# Editing a nanobody against archaeal RNase P component 4

Target, RNase P component 4: MGIPRRLRKKKAHQRKQRAIAAQSRLGTILAQPQLFEDILIKSVSRDIWRLSTRHQLGLPSEIKHWICRHCNTLIRPGVSARIRIRNGIRIITCECGKVRRFPLSRLNK

Starting nanobody: QVQLVETGGGLVQPGGSLRLSCTASGFELSSYIPTWYRQAPGKQRELVAVIGYFYGEPNYTDSVRGRFTISRDNTKNMVYLQMNSLKPEDTAVYYCNVLGTASWGQGTQVTVSS

The predicted pose of the binder on its target:
Amino acid sequence: MGIPRRLRKKKAHQRKQRAIAAQSRLGTILAQPQLFEDILIKSVSRDIWRLSTRHQLGLPSEIKHWICRHCNTLIRPGVSARIRIRNGIRIITCECGKVRRFPLSRLNK
Amino acid sequence: QVQLVETGGGLVQPGGSLRLSCTASGFELSSYIPTWYRQAPGKQRELVAVIGYFYGEPNYTDSVRGRFTISRDNTKNMVYLQMNSLKPEDTAVYYCNVLGTASWGQGTQVTVSS
């Protein structure tokens, strides 16, 4: 190999550390989406998803279930998604059409 | 010192083009998400364009989509806004910013007039 192994590992580590820092910044923005324009939140949401996937970081736990798996945008009831409750099940429909269903904790323990 | 300096504004006729530049100093632009905003007289500042951190695609407000292009050059610590097919309603002071900061520069005036 043309590049020493230790230098290649150092560059990979630095890229991952920058990605972790970026994920933290993006997560802070997504925690208060009402403070920002909708197209900006959509951009940040797709960026955090792609960043986390590319660097195998996992999404921050507080937003992990609120990113649409299909279009990678933040699920925002009344803005980018609809929420309905039927028979003890919360039904979330993203504007892209993807539907998620999960039981309400008290009704479906 | 952390600074963002906008350049490239001017007077242009309808249908014309301008390229705005934003030079960042005091921090690595590659670690942030650049945006362009604009503010017309008597109006609130509005988002124009955003470009993602690593792998995000550019996005635009509907009024400029297809006419404006945001780009970045991390090696020069710069972000750009190419503005084509300019209209009188694009007249405004244009500001670059990095998402999540309250720091604003002086902006650069764009005037589209016959």

The site is mostly helical. It offers a basic stretch (R15, R18, R25), a hydrophobic patch (L26, I29, F36, I39, L40, V44) beside E37, and the acidic D47 near R50, L51 and R54. Numbering is sequential along each chain, without an antibody scheme. All structures and outcomes here are computed, not measured.

## Mutant 1

Problem: Binder I33 in CDR1 rests against target L26. Is I33Y worth making?

Solution: Probably not; binding is predicted to fall. Tyrosine keeps L26, reaches V44 and hydrogen-bonds to S43 and D47, but binder Y53 loses target L51. Burying the hydroxyl may cost more than its bonds repay.

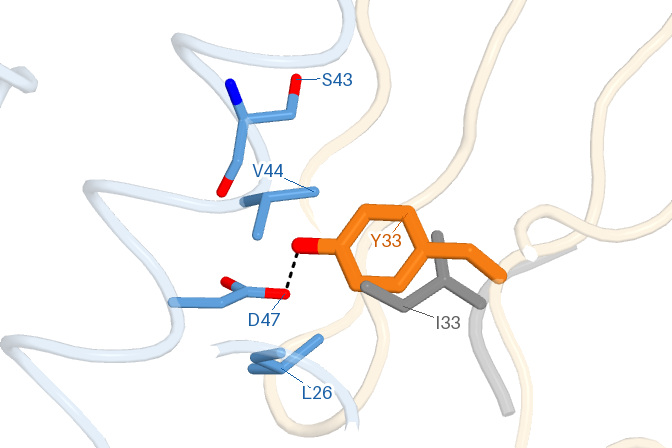
I33Y beside L26, S43, V44 and D47, with the old side chain gray, the new one orange and target residues blue. In every panel, a dashed line is a polar contact in that particular model; the description keeps to bonds found in a majority of the models.

## Mutant 2

Problem: Binder Y55 lies against target R50, L51 and R54 and hydrogen-bonds to H55, while binder L99 covers I29, F36 and L40. Would Y55F/L99R strengthen binding?

Solution: No, it is predicted to weaken greatly, with no reliable placement on the target. A charge in the hydrophobic patch is a plausible cause, though the lost hydroxyl may contribute.

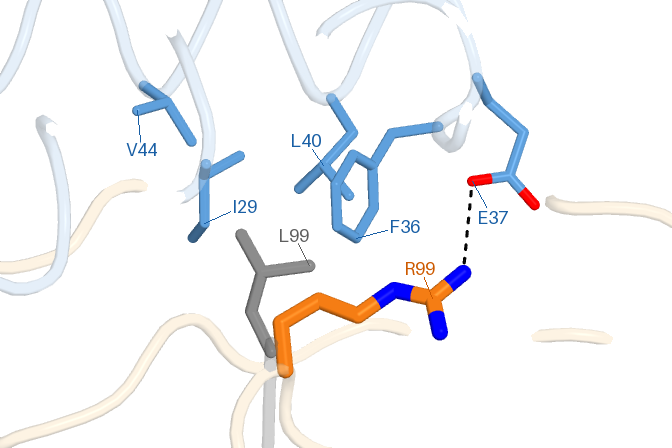
L99R near target I29, F36 and L40.

## Mutant 3

Problem: Binder Y53 in CDR2 touches target A22 and L51, and its backbone bonds to D47. Could Y53S give a tighter hold?

Solution: Yes, the modelled hold is tighter. Serine keeps the backbone bond and adds another to D47, while binder S31 gains one to R25. A small hydroxyl side chain seems to suit the carboxylate better than a bulky ring. Y53S is carried forward.

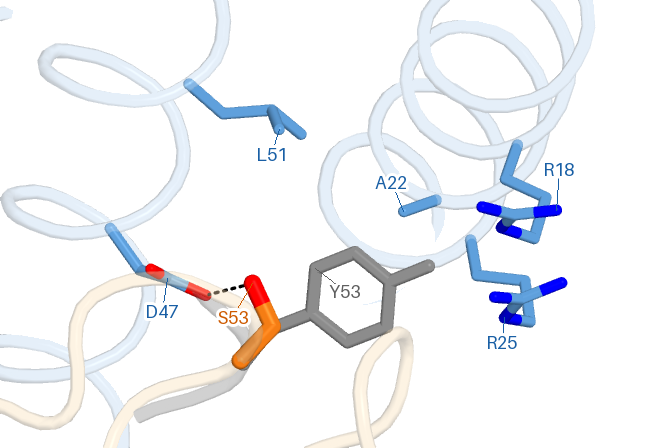
Y53S with target A22, D47 and L51.

## Mutant 4

Problem: Binder S31 hydrogen-bonds to target R25, E57 forms a salt bridge with R50, and N59 grazes I39 and S43. Is S31D/E57W/N59W stronger or weaker than the running best?

Solution: Much weaker in the prediction, with no dependable binding geometry. Losing the salt bridge while adding two large rings could explain it, but no edit is isolated.

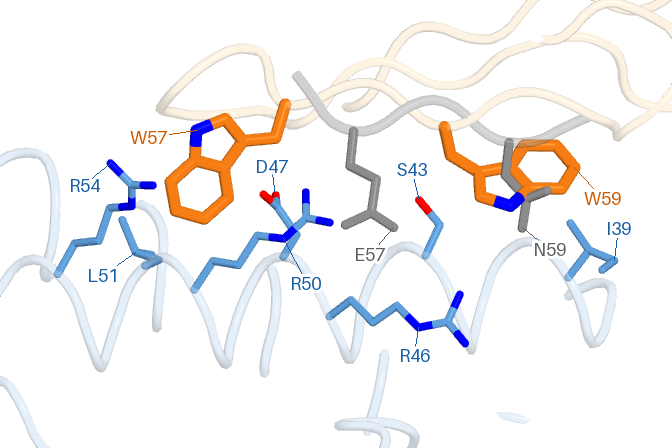
E57W/N59W near target I39, S43 and R50.

## Mutant 5

Problem: Binder Y32 leans on target R25, and F54 on A19 and L51. Is Y32I/F54V worthwhile?

Solution: Probably not; predicted binding drops. I32 only brushes R25, V54 only brushes D47, and binder E57 stops packing against R50. The shorter, branched side chains likely cannot cover what the rings did.

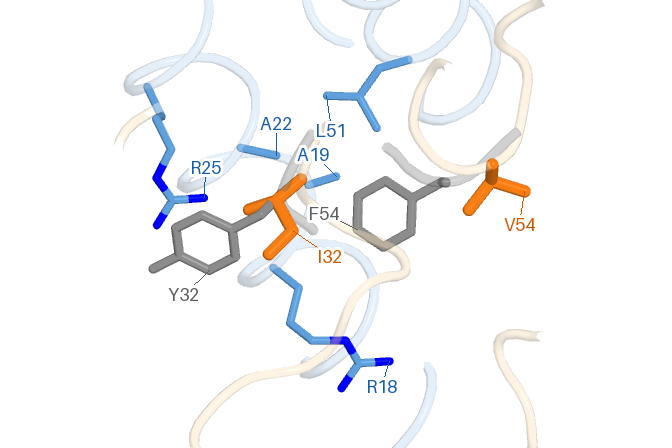
Y32I/F54V with target A19, R25 and L51.

## Mutant 6

Problem: Binder S31 bonds to target R25 through both side chain and backbone. Would S31L make binding stronger?

Solution: No, it is expected to weaken. Leucine keeps the backbone bond and meets R18, but gives up the side-chain bond. Elsewhere, binder F54 gains A22 and Y37 loses its packing on E37. These arginines probably favor an oxygen-bearing partner.

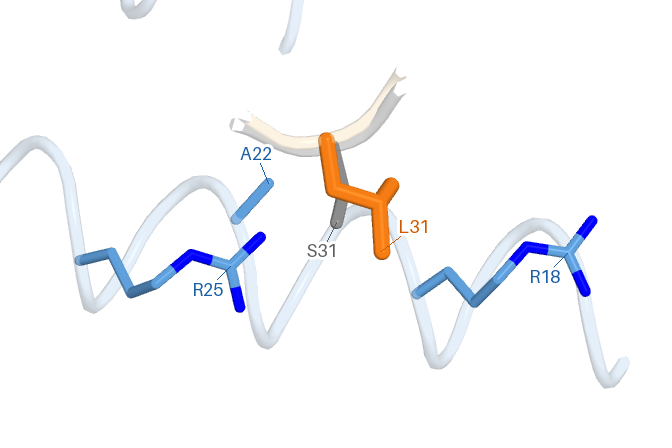
S31L among target R18, A22 and R25.

## Mutant 7

Problem: Binder I33 now contacts target L26, V44 and D47; F54 meets A19 and L51; and Y55 spans R50, L51, R54 and H55. Could I33W/F54L/Y55A tighten the hold?

Solution: No, a far looser hold is predicted, and the binder's position is uncertain. Tryptophan may crowd its niche while the other edits strip away aromatic surface.

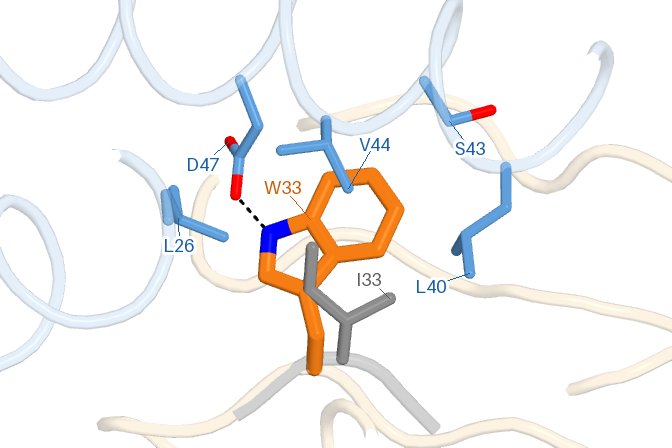
I33W near target L26, V44 and D47.

## Mutant 8

Problem: Binder V50 sits against target L40 and S43, and Y55 along R50, L51, R54 and H55. How does V50D/Y55V compare with the running best?

Solution: It is computed to be much weaker, with no trustworthy complex. Burying a carboxylate beside L40 is likely costly, and valine lacks tyrosine's reach; either could be responsible.

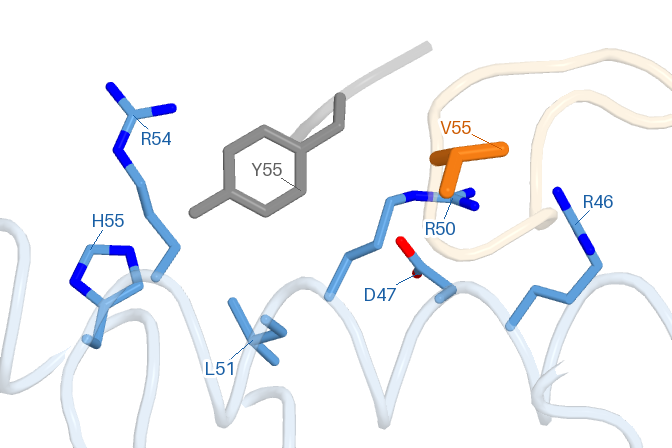
Y55V laid onto the earlier design's pose, near target R50, L51, R54 and H55.

## Mutant 9

Problem: Binder S30 has no lasting target contact, and S31 bonds to target R25. Is S30E/S31D worth trying?

Solution: Probably, yes; a gain in binding is predicted. E30 forms salt bridges with R15 and R18, and D31 pairs with R18 while keeping the backbone bond to R25. Binder F54 gains R15, although Y55 loses packing on R50 and R54, and E57 on R50. Complementary charge likely outweighs those losses, which suggests S31D was not the main trouble in mutant 4. Both edits are kept.

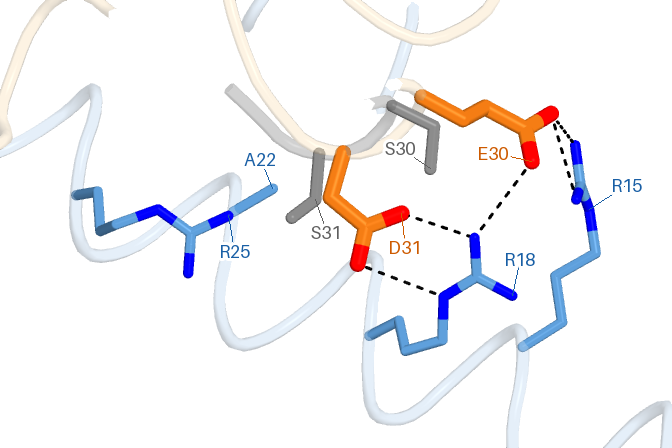
S30E/S31D facing target R15, R18 and R25.

## Mutant 10

Problem: Binder E28 makes no persistent contact, I33 touches target L26, V44 and D47, and G100 in CDR3 skims I29. Would E28T/I33L/G100P strengthen binding?

Solution: Yes, stronger binding is predicted. P100 packs against R25 and I29, L33 keeps the same partners, and T28 grazes R18. Framework T61 also gains target I39. Proline may add surface and stiffen the loop, but its share cannot be separated. All three edits go forward.

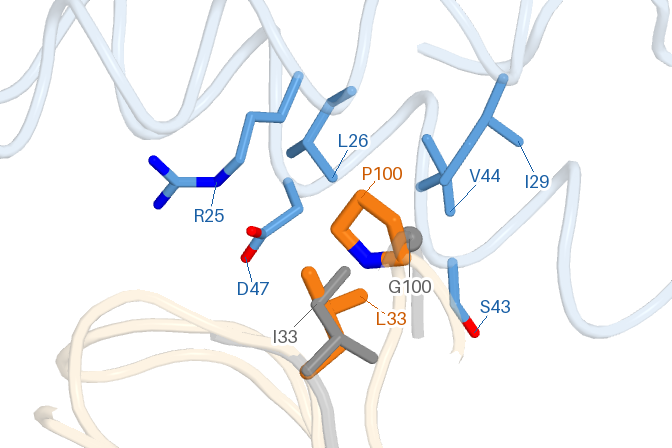
I33L/G100P with target R25, L26, I29, V44 and D47.

## Mutant 11

Problem: Binder G52 skims target D47, and G56 skims D47 and R50. Y55 now hydrogen-bonds to R15 and, through its backbone, to R50. Could G52S/Y55F/G56K give a tighter hold?

Solution: No, the modelled hold is far looser. S52 bonds to D47 and F55 lies against D47, R50 and R54, but K56 finds no stable partner. Both Y55 bonds go, binder E30 loses R15, and L33 loses L26 and V44. Replacing two glycines may distort CDR2 and shift the binder.

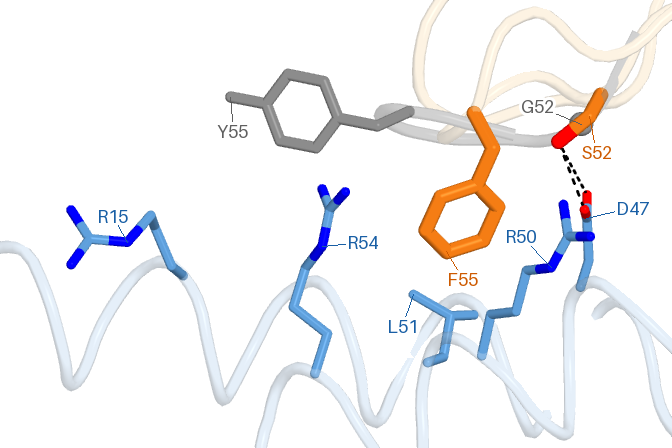
G52S/Y55F near target R15, D47, R50 and R54.

## Mutant 12

Problem: Binder Y32 rests on target R25, L33 meets L26, V44 and D47, and T35 brushes L40. Is Y32N/L33I/T35S stronger or weaker?

Solution: Much weaker than the running best, by prediction. N32 trades packing for a hydrogen bond to R25, I33 keeps its partners, and S35 falls out of contact. Binder E30 and F54 lose R15, and V50 loses L40. As in mutant 5, removing the ring at 32 is a suspect, though never tested alone.

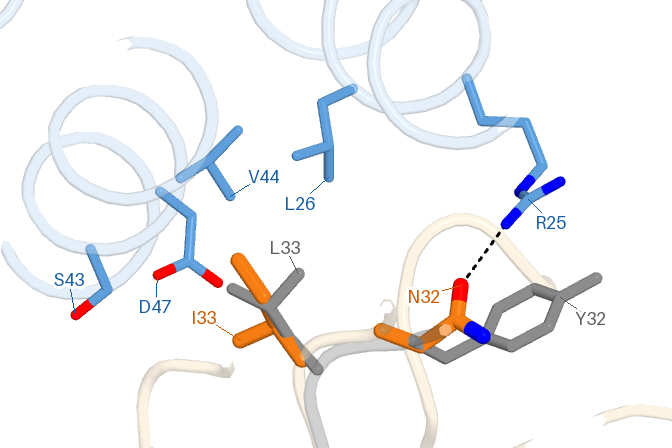
Y32N/L33I beside target R25, L26, V44 and D47.

## Mutant 13

Problem: Binder D31 pairs with target R18, F54 contacts R15, R18, A19 and L51, and P100 meets R25 and I29. Does D31K/F54W/P100W pay off?

Solution: Probably not; predicted binding falls sharply, and no convincing arrangement emerges. Lysine likely repels the arginines, and the tryptophans may be too large.

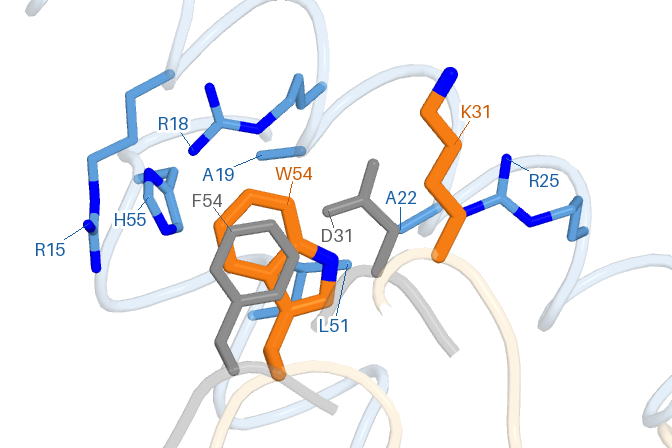
D31K/F54W among target R15, R18, A19, R25 and L51.

## Mutant 14

Problem: Binder Y32 lies on target R25, and L33 against L26, V44 and D47. Would Y32H/L33F make binding stronger?

Solution: No, it is expected to stay about the same. Histidine preserves the R25 packing, and phenylalanine adds S43 to leucine's partners. Binder N59 gains a bond to S43, but V50 loses L40 and S43, and L99 loses F36. Gains and losses seem to cancel, so a ring at 33 can be tolerated. The running best stays.

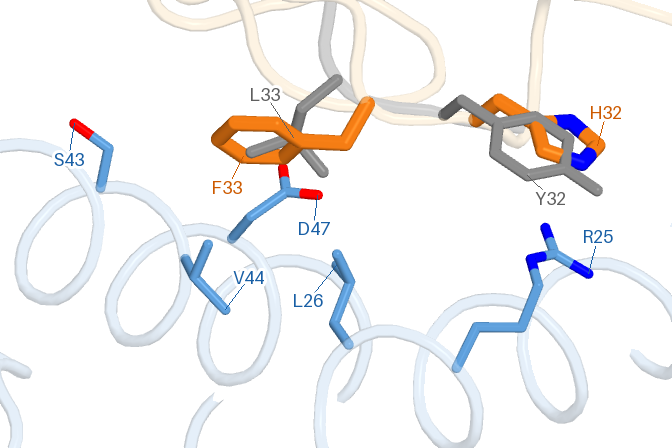
Y32H/L33F with target R25, L26, S43, V44 and D47.

## Mutant 15

Problem: Binder V50 touches target L40 and S43, and Y55 bonds to R15 and R50. Could V50K/Y55W tighten the hold?

Solution: No, a far looser hold is computed, with no credible placement. As in mutant 8, a charge beside L40 may be at fault, but position 55 changes both times too.

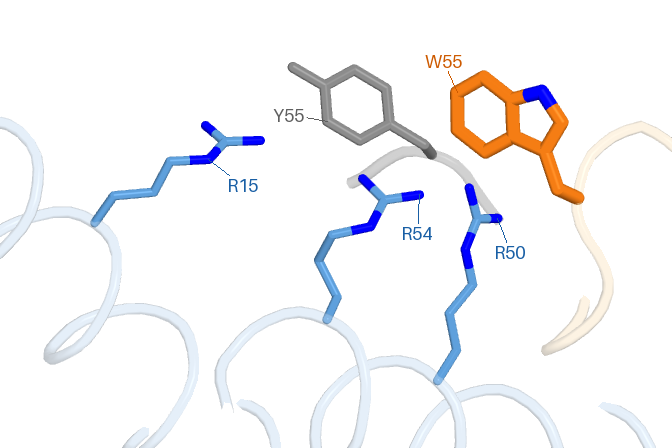
Y55W laid onto the earlier design's pose, near target R15, R50 and R54.

## Mutant 16

Problem: Binder L99 covers target I29, F36 and L40. Is L99I stronger or weaker than the running best?

Solution: Neither; it is predicted to be about on par. Isoleucine loses F36 but retains I29 and L40, apparently enough hydrophobic cover. L99 stays.

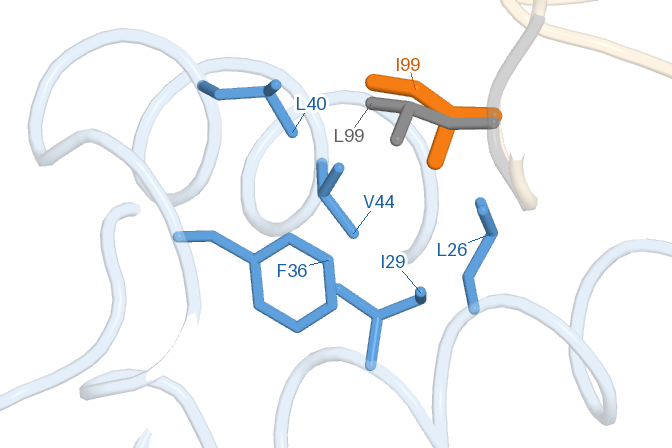
L99I against target I29, F36 and L40.

## Mutant 17

Problem: Binder P34 has no regular target contact, and Y55 bonds to target R15 and R50. Is P34M/Y55D worth making?

Solution: Not for binding; no change is expected. M34 also stays clear of the target, while D55 swaps tyrosine's bonds for a salt bridge with R54. Binder L47 loses L40, and L99 loses F36. The charge pair may compensate, so a ring at 55 seems dispensable here. Neither edit is kept.

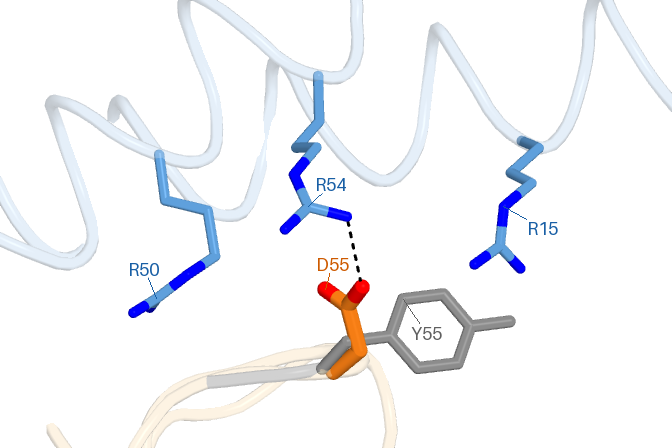
Y55D with target R15, R50 and R54.

## What the target wants

The best design is mutant 10, carrying E28T/S30E/S31D/I33L/Y53S/G100P. Its interface is modelled with confidence, and its predicted binding is far better than the starting design's.

Final nanobody: QVQLVETGGGLVQPGGSLRLSCTASGFTLEDYLPTWYRQAPGKQRELVAVIGSFYGEPNYTDSVRGRFTISRDNTKNMVYLQMNSLKPEDTAVYYCNVLPTASWGQGTQVTVSS

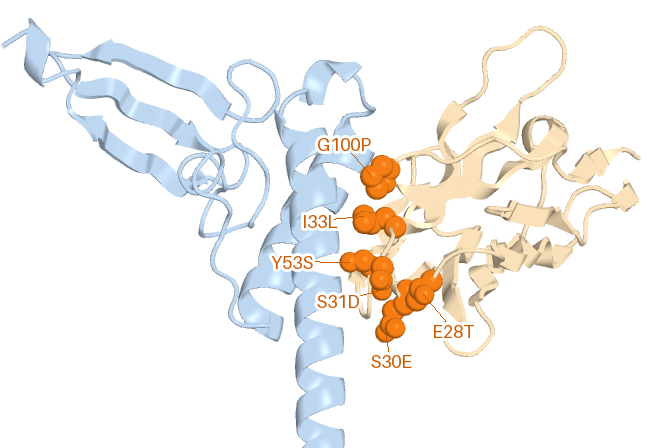
The final complex, with the target pale blue, the binder pale orange and the changed side chains as orange spheres.

The predictions favor acidic residues at binder 30 and 31, facing target R15 and R18, and a small hydroxyl side chain at 53 for D47. They favor rings at 32, against R25, and at 54, between R15 and L51. Position 55 does best with a polar partner for an arginine, either tyrosine or aspartate.

The hydrophobic patch appears to want moderate nonpolar side chains: leucine at binder 33, valine at 50, leucine or isoleucine at 99, and proline at 100. Framework Y37 and L47, never edited, hold target E37 and its neighbors.

The single edits to avoid are tyrosine at 33 and leucine at 31. Charges at 50 or 99, lysine at 31, added tryptophans and replaced glycines at 52 and 56 all accompany large predicted losses, but only in combinations, so their individual blame remains uncertain.